# Substitutions in a nanobody against a CarD family regulator

The target is the CarD family transcriptional regulator from *Neglectibacter timonensis*.

Target sequence: MFQLGEHVMHPQQGVCKITDRITMDAREYYVLSPLSDHKLKLYIPILSSKKIGVRVLASEAELRSLYQEAEQADTPWIADRNARFRLYDESVQNGDLLEILKLSKMLHARRKEKLLTGRDKSFLDCVSRCTLSEFNFVCSGIS

Starting nanobody (numbered sequentially, like the target): QVQLQESGGGLVQPGGSLRLSCAASGTNVEENDMGWYRQAPGKERELVASIKKLIEIKYAESVEGRFTISRDNVKNTLYLQMNSLKPEDTAMYYCRDMTTGSWGQGTQVTVSS

Here is the predicted structure of the unmutated complex.
Amino acid sequence: MFQLGEHVMHPQQGVCKITDRITMDAREYYVLSPLSDHKLKLYIPILSSKKIGVRVLASEAELRSLYQEAEQADTPWIADRNARFRLYDESVQNGDLLEILKLSKMLHARRKEKLLTGRDKSFLDCVSRCTLSEFNFVCSGIS
Amino acid sequence: QVQLQESGGGLVQPGGSLRLSCAASGTNVEENDMGWYRQAPGKERELVASIKKLIEIKYAESVEGRFTISRDNVKNTLYLQMNSLKPEDTAMYYCRDMTTGSWGQGTQVTVSS
Repeated sequence: MFQLGEHVMHPQQGVCKITDRITMDAREYYVLSPLSDHKLKLYIPILSSKKIGVRVLASEAELRSLYQEAEQADTPWIADRNARFRLYDESVQNGDLLEILKLSKMLHARRKEKLLTGRDKSFLDCVSRCTLSEFNFVCSGIS
Repeated sequence: QVQLQESGGGLVQPGGSLRLSCAASGTNVEENDMGWYRQAPGKERELVASIKKLIEIKYAESVEGRFTISRDNVKNTLYLQMNSLKPEDTAMYYCRDMTTGSWGQGTQVTVSS
């Protein structure tokens, strides 16, 4: 159970602040305010929050360790489009930050060659913004 | 083929209410990410509200507390209840199946005295 004022990670919106806990239509919701977009309010059913992919923030030590591990990992291009897209979906749904960072590294290397599909670009843009949001908040003290 | 037909727009005075409906076919409003967008003259189309499969709801801050998105799974219809309407809410309102990317044709909402 998350607390009011707590910061959490949303898989599409990045770091969000929990600003309220309300009941609508006999369901309890967290109200989230994304740090990157103050024009939005998100209502997340509490009972489905984990399935939606809302999670606690990683610690600074965890983030620095995962970034270092991803930097050192071999990230060869995955040519099979279906295999690649499946990994995107699984990494986000499972909240597997290490895998997300490895996929981002793979995609950044390929982007210079202008060989990415629209789905590749969409994934990269989303996860890059979200991972940067988390790193900046946790490691740089930016709120 | 996904077909989305909006209705319920019109002329209303400030402070009034309207309920927009979006009748859907060829898609399942319960299973897909569904949303309402609006476009005022000279502006880009913007998200007003959305509801996802797991009942995750998103509102633009400018309408939060005044507008309510909902759906009727039996009628396969998406709704937008708009209360406390302001002149700034004047726009063409579009239903969107955000999973497929399909758009409705829109319904005009005009708020003026």

All structures here are computer models, and the effects on binding are predicted from them rather than measured.

## Round 1: p.Leu54Val

The CDR2 substitution p.Leu54Val is predicted to weaken binding greatly. In the parent, the best design so far, Leu54 rests against target Lys51 and Ile52, whereas the variant cannot be placed reliably on the target. Valine is shorter and branches next to the backbone, so it may fit this helical patch poorly. Leu54 stays.

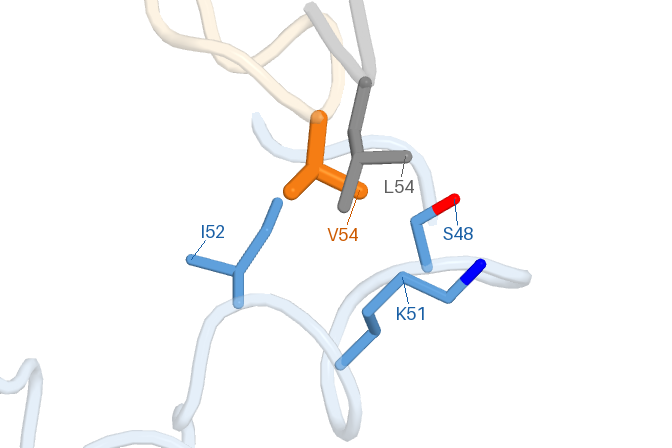
Binder p.Leu54Val beside target Ser48, Lys51 and Ile52, with the old side chain gray, the new one orange and target residues blue. Dashes in these pictures mark polar contacts in a single prediction; a bond that most other predictions lack is treated as absent in the text.

## Round 2: p.Ile57Val

With p.Ile57Val, the design scores below the parent. Binder Ile57, in CDR2, lies against target Tyr43 and shares a backbone hydrogen bond with it. Valine could make the same bond with slightly less nonpolar surface, but the variant's placement is too uncertain to show what goes missing. The substitution is dropped.

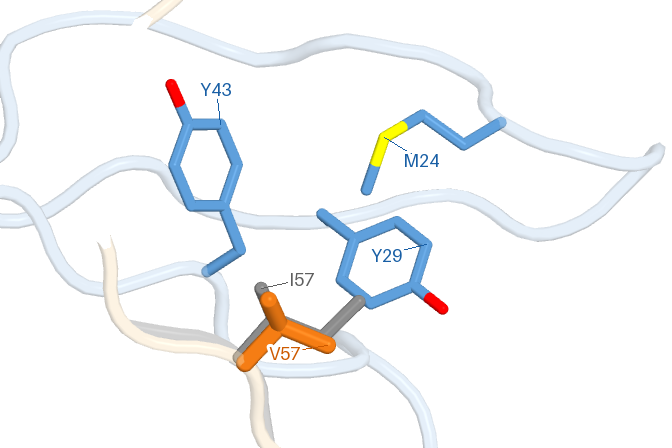
Binder p.Ile57Val with target Met24, Tyr29 and Tyr43.

## Round 3: p.Leu54Asn and p.Ile57Val

The predicted effect of combining p.Leu54Asn with p.Ile57Val is strongly negative. No dependable binding mode replaces the parent's contacts with target Lys51, Ile52 and Tyr43. A polar amide is probably a poor partner for target Ile52, although its cost cannot be separated from that of the valine. The starting design remains the parent.

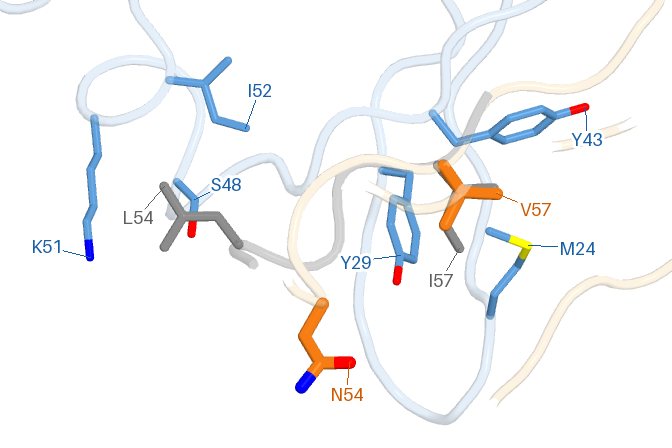
Binder p.Leu54Asn and p.Ile57Val with target Tyr29, Tyr43, Lys51 and Ile52.

## Round 4: p.Ile57Tyr

The substitution p.Ile57Tyr is predicted to strengthen binding. Binder Tyr57 keeps the backbone bond and packing with target Tyr43 and also reaches target Met24 and Tyr29. The larger side chain plausibly covers more of this largely nonpolar patch. Elsewhere, binder Lys52 gains a hydrogen bond to target Gln12, which may contribute. This variant becomes the parent.

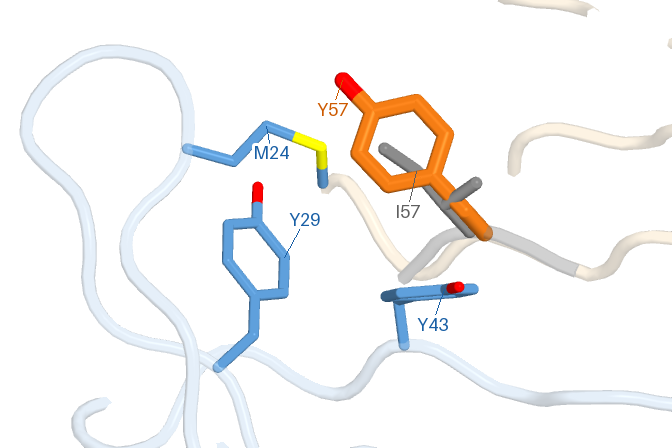
Binder p.Ile57Tyr with target Met24, Tyr29 and Tyr43.

## Round 5: p.Ile55Thr and p.Tyr57Pro

Together, p.Ile55Thr and p.Tyr57Pro score far below the parent, and the model finds no convincing complex. Binder Ile55 only grazes target Arg27, Tyr29, Tyr43 and Pro45, while Tyr57 pairs with the backbone of target Tyr43. Proline lacks an amide hydrogen and disrupts strand pairing, making it the likelier cause, though it is not tested alone. Neither substitution is kept.

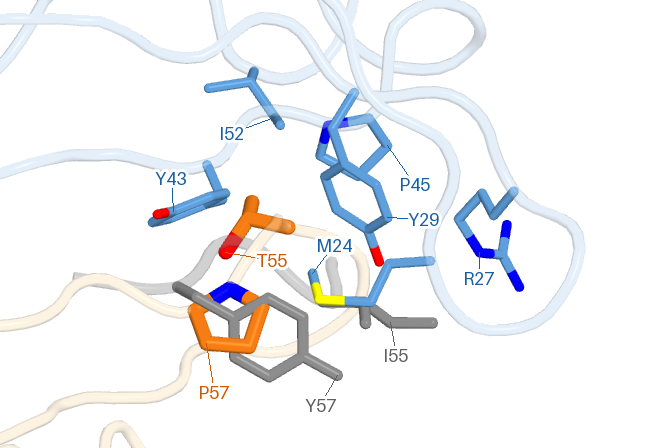
Binder p.Ile55Thr and p.Tyr57Pro, laid onto the parent's pose, with target Arg27, Tyr29, Tyr43 and Pro45.

## Round 6: p.Glu56Asn

Predicted binding weakens sharply with p.Glu56Asn. The parent's Glu56, in CDR2, hydrogen bonds to target His10 and lies against target Ile44 and Ile52; the variant has no trustworthy placement. Asparagine is shorter and uncharged, so it may be unable to span the isoleucines and still reach the histidine. Glu56 is retained.

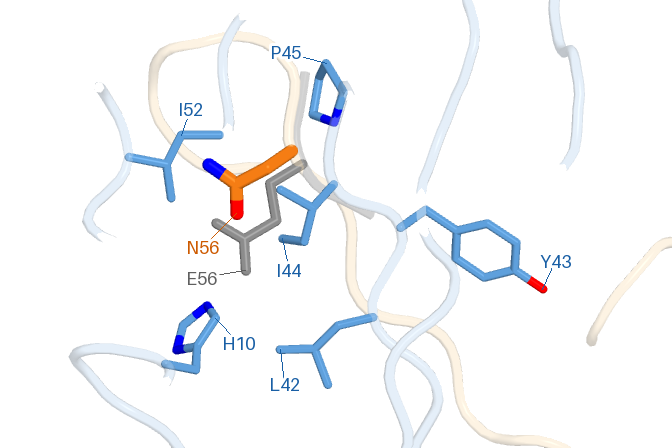
Binder p.Glu56Asn with target His10, Ile44 and Ile52.

## Round 7: p.Lys52Asp and p.Leu54Ile

The pair p.Lys52Asp and p.Leu54Ile has a negative predicted effect. Binder Asp52 loses the lysine's hydrogen bond to target Gln12 and finds no lasting partner. Binder Ile54 still touches target Ile52 but no longer target Lys51. Reduced reach at one position or altered branching at the other could account for the decline, and the parent is unchanged.

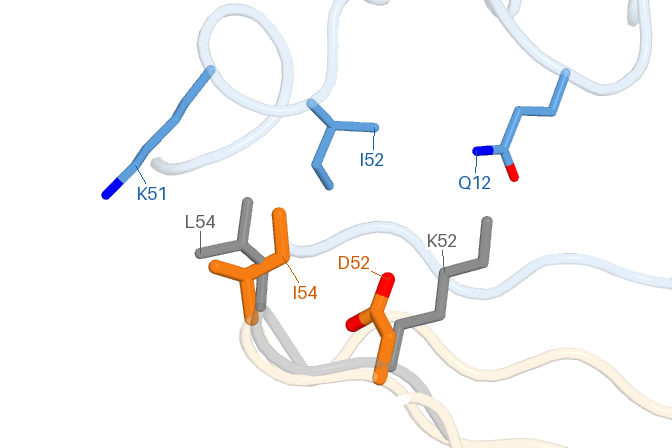
Binder p.Lys52Asp and p.Leu54Ile with target Gln12, Lys51 and Ile52.

## Round 8: p.Tyr57Ile and p.Tyr59Glu

A variant carrying p.Tyr57Ile and p.Tyr59Glu scores far below the parent and cannot be positioned with confidence. The first substitution undoes the gain of round 4. The second replaces binder Tyr59, which pairs with the backbone of target Lys41 and leans on target Tyr43. A carboxylate beside that ring may add a penalty. Both tyrosines stay.

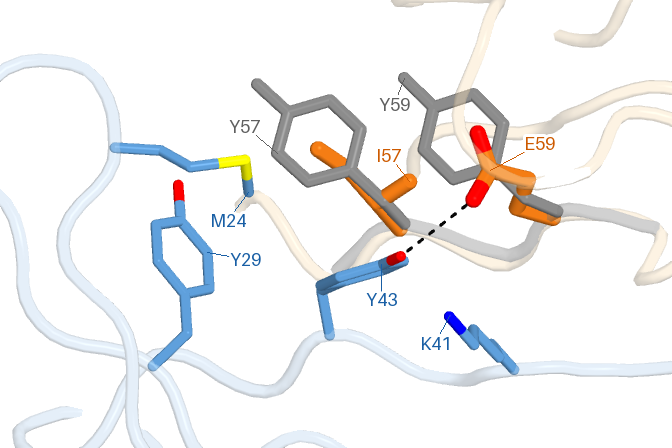
Binder p.Tyr57Ile and p.Tyr59Glu with target Met24, Tyr29, Lys41 and Tyr43.

## Round 9: p.Ile55Asn and p.Lys58Leu

A variant carrying p.Ile55Asn and p.Lys58Leu scores above the parent. Binder Asn55 skims the target much as isoleucine does, and Leu58 takes over the lysine's contacts with target Leu40 and Leu42. Exchanging a charged side chain for a hydrophobic one beside these leucines is a plausible source of the gain, but neither substitution is isolated. Both are carried forward, although binder Glu64 loses its packing against target Tyr43.

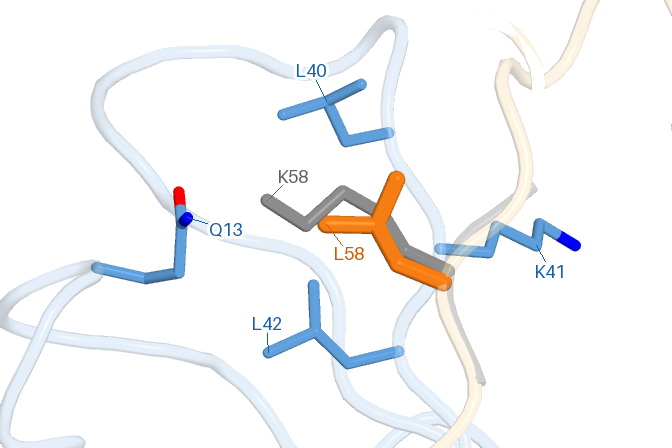
Binder p.Lys58Leu with target Gln13, Leu40, Lys41 and Leu42.

## Round 10: p.Glu56Asp and p.Tyr57Glu

Introducing p.Glu56Asp with p.Tyr57Glu is predicted to weaken binding greatly. Binder Asp56 keeps the charge and the contact with target Ile52 but loses target His10 and Ile44, again suggesting that length matters here. Binder Glu57 holds the backbone bond to target Tyr43 while giving up the packing against target Tyr29 and Tyr43. Binder Glu64 settles back against target Tyr43, but this does not compensate, and the pair is discarded.

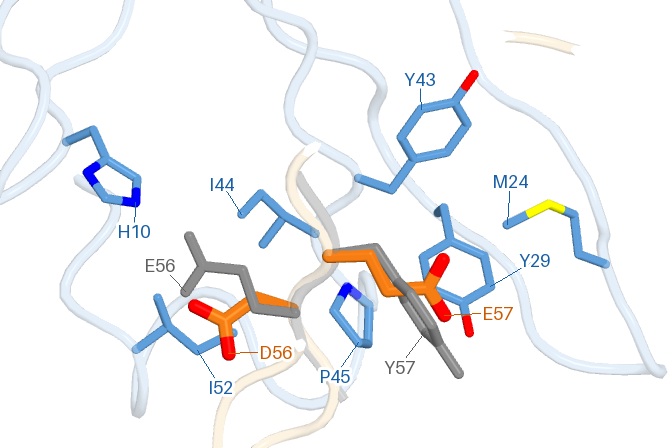
Binder p.Glu56Asp and p.Tyr57Glu with target His10, Tyr29, Tyr43, Ile44 and Ile52.

## Round 11: p.Leu54Ile and p.Tyr59Met

For p.Leu54Ile with p.Tyr59Met, the predicted effect is negative. Binder Met59 preserves the backbone bond to target Lys41 and the contact with target Tyr43, and binder Asn55 gains contact with target Arg27. As in round 7, binder Ile54 loses target Lys51. That repeated loss points toward position 54, though methionine may share the cost. The parent stands.

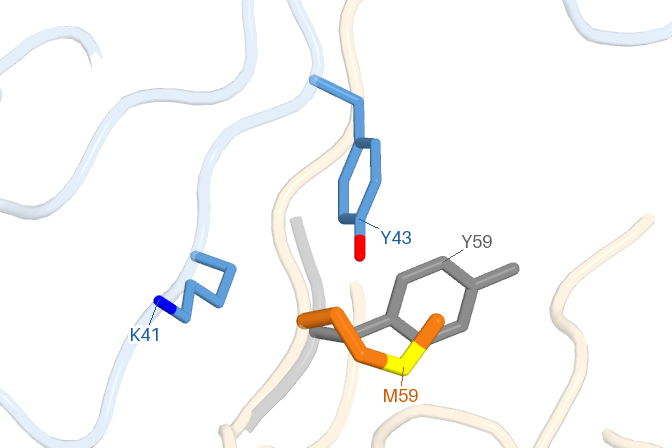
Binder p.Tyr59Met with target Lys41 and Tyr43.

## Round 12: p.Leu54Tyr and p.Tyr59Asp

The combination of p.Leu54Tyr and p.Tyr59Asp scores below the parent and is not kept. Both positions retain their target partners, Lys51 and Ile52 for Tyr54, and Lys41 and Tyr43 for Asp59, so their own contacts do not explain the result. However, binder framework residue Glu64 loses its contact with target Lys41 and its hydrogen bond to target Tyr43, perhaps because the new aspartate repels it.

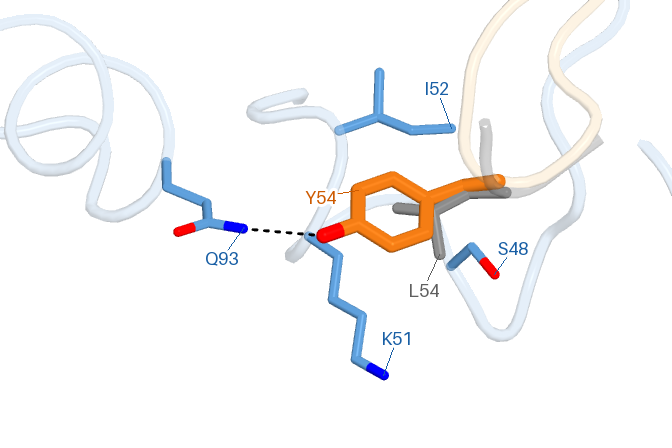
Binder p.Leu54Tyr with target Ser48, Lys51, Ile52 and Gln93.

## Round 13: p.Tyr57Asn and p.Tyr59Thr

Pairing p.Tyr57Asn with p.Tyr59Thr has a large negative predicted effect. The backbone bonds to target Tyr43 and Lys41 persist, and both new side chains touch target Tyr43. Binder Asn57, however, misses target Tyr29, and binder Glu64 loses its hydrogen bond to target Tyr43. Backbone pairing appears insufficient when small polar groups face this aromatic surface. The parent is retained.

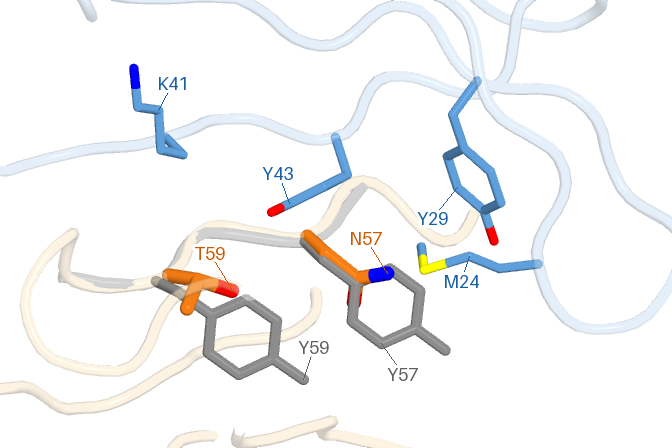
Binder p.Tyr57Asn and p.Tyr59Thr with target Met24, Tyr29, Lys41 and Tyr43.

## Round 14: p.Tyr57Leu and p.Gly101Lys

Pairing p.Tyr57Leu with p.Gly101Lys has a positive predicted effect. Binder Leu57 keeps the packing against target Tyr29 and Tyr43 along with the backbone bond, so these contacts need no aromatic ring. Binder position 101, in CDR3, has no persistent target contact as either glycine or lysine. Binder Asn55 now rests against target Arg27, but the contacts do not reveal which substitution brings the gain. Both enter the parent.

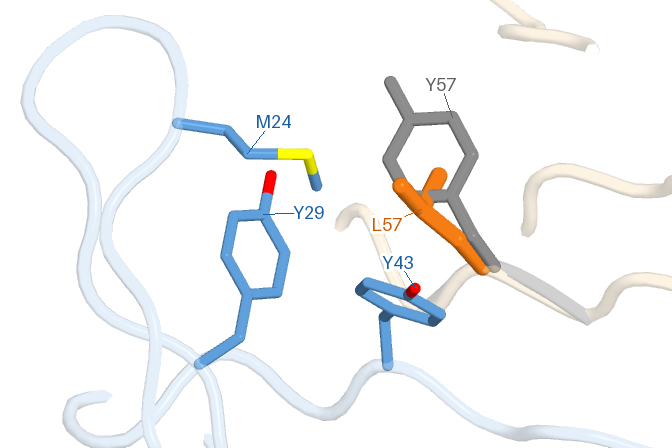
Binder p.Tyr57Leu with target Met24, Tyr29 and Tyr43.

## Round 15: p.Leu57Val and p.Tyr59Ala

With p.Leu57Val and p.Tyr59Ala, the design scores about level with the parent. The backbone bonds survive, but binder Val57 loses target Tyr29 and binder Ala59 loses target Tyr43. Binder Asn55 also withdraws from target Arg27, and binder Glu64 no longer hydrogen bonds to target Tyr43. These losses leave the neutral outcome unexplained, although small nonpolar groups may be easier to accommodate here than polar ones. The parent stays.

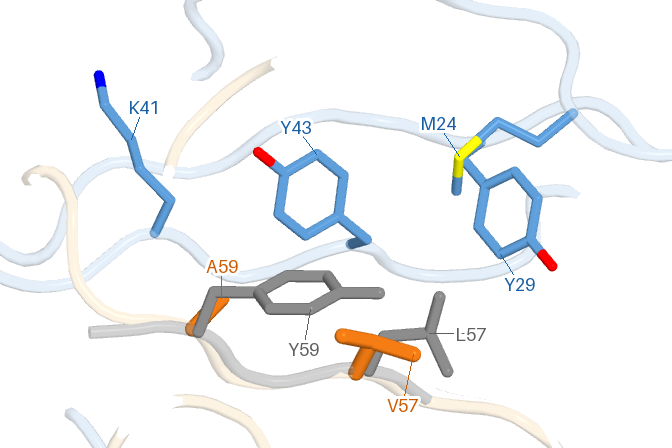
Binder p.Leu57Val and p.Tyr59Ala with target Met24, Tyr29, Lys41 and Tyr43.

## The final design and what the predictions favor

The best design comes from round 14. It differs from the start by p.Ile55Asn, p.Ile57Leu, p.Lys58Leu and p.Gly101Lys, scores far above it, and has a confidently modelled interface.

Final sequence: QVQLQESGGGLVQPGGSLRLSCAASGTNVEENDMGWYRQAPGKERELVASIKKLNELLYAESVEGRFTISRDNVKNTLYLQMNSLKPEDTAMYYCRDMTTKSWGQGTQVTVSS

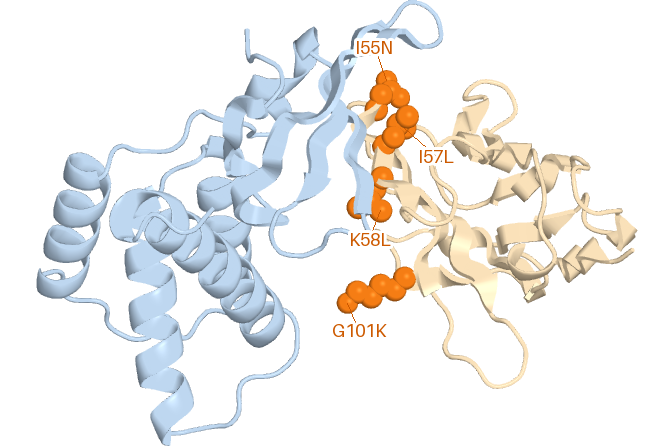
The whole final complex, with the target pale blue, the binder pale orange and the side chains that differ from the start as orange spheres.

CDR2 and the framework that follows it carry the modelled interface. The backbones of binder residues 57, 59 and 61 pair with target Tyr43, Lys41 and Lys39, respectively. On either side, binder Lys52 hydrogen bonds to target Gln12 and binder Glu64 to target Tyr43.

The predictions favor leucine at binder position 54, against target Lys51 and Ile52, and glutamate at 56, long enough to reach target His10. At 57 they favor leucine or tyrosine against target Tyr29 and Tyr43; valine there costs the starting design but is tolerated later alongside Ala59. Leucine at 58, beside target Leu40, is favored together with asparagine at the more peripheral position 55. Binder Tyr59 is retained, though its ring appears dispensable in at least one combination, and binder Lys101 has no demonstrated role of its own.

The predictions most directly disfavor shortening binder residues 54 and 56. Designs with proline, glutamate or asparagine at 57, or with an acidic or small polar residue at 59, also fare poorly, although each of these is tested only alongside another substitution. Overall, the models favor an intact pairing strand that presents mainly nonpolar side chains to the target's tyrosines and leucines.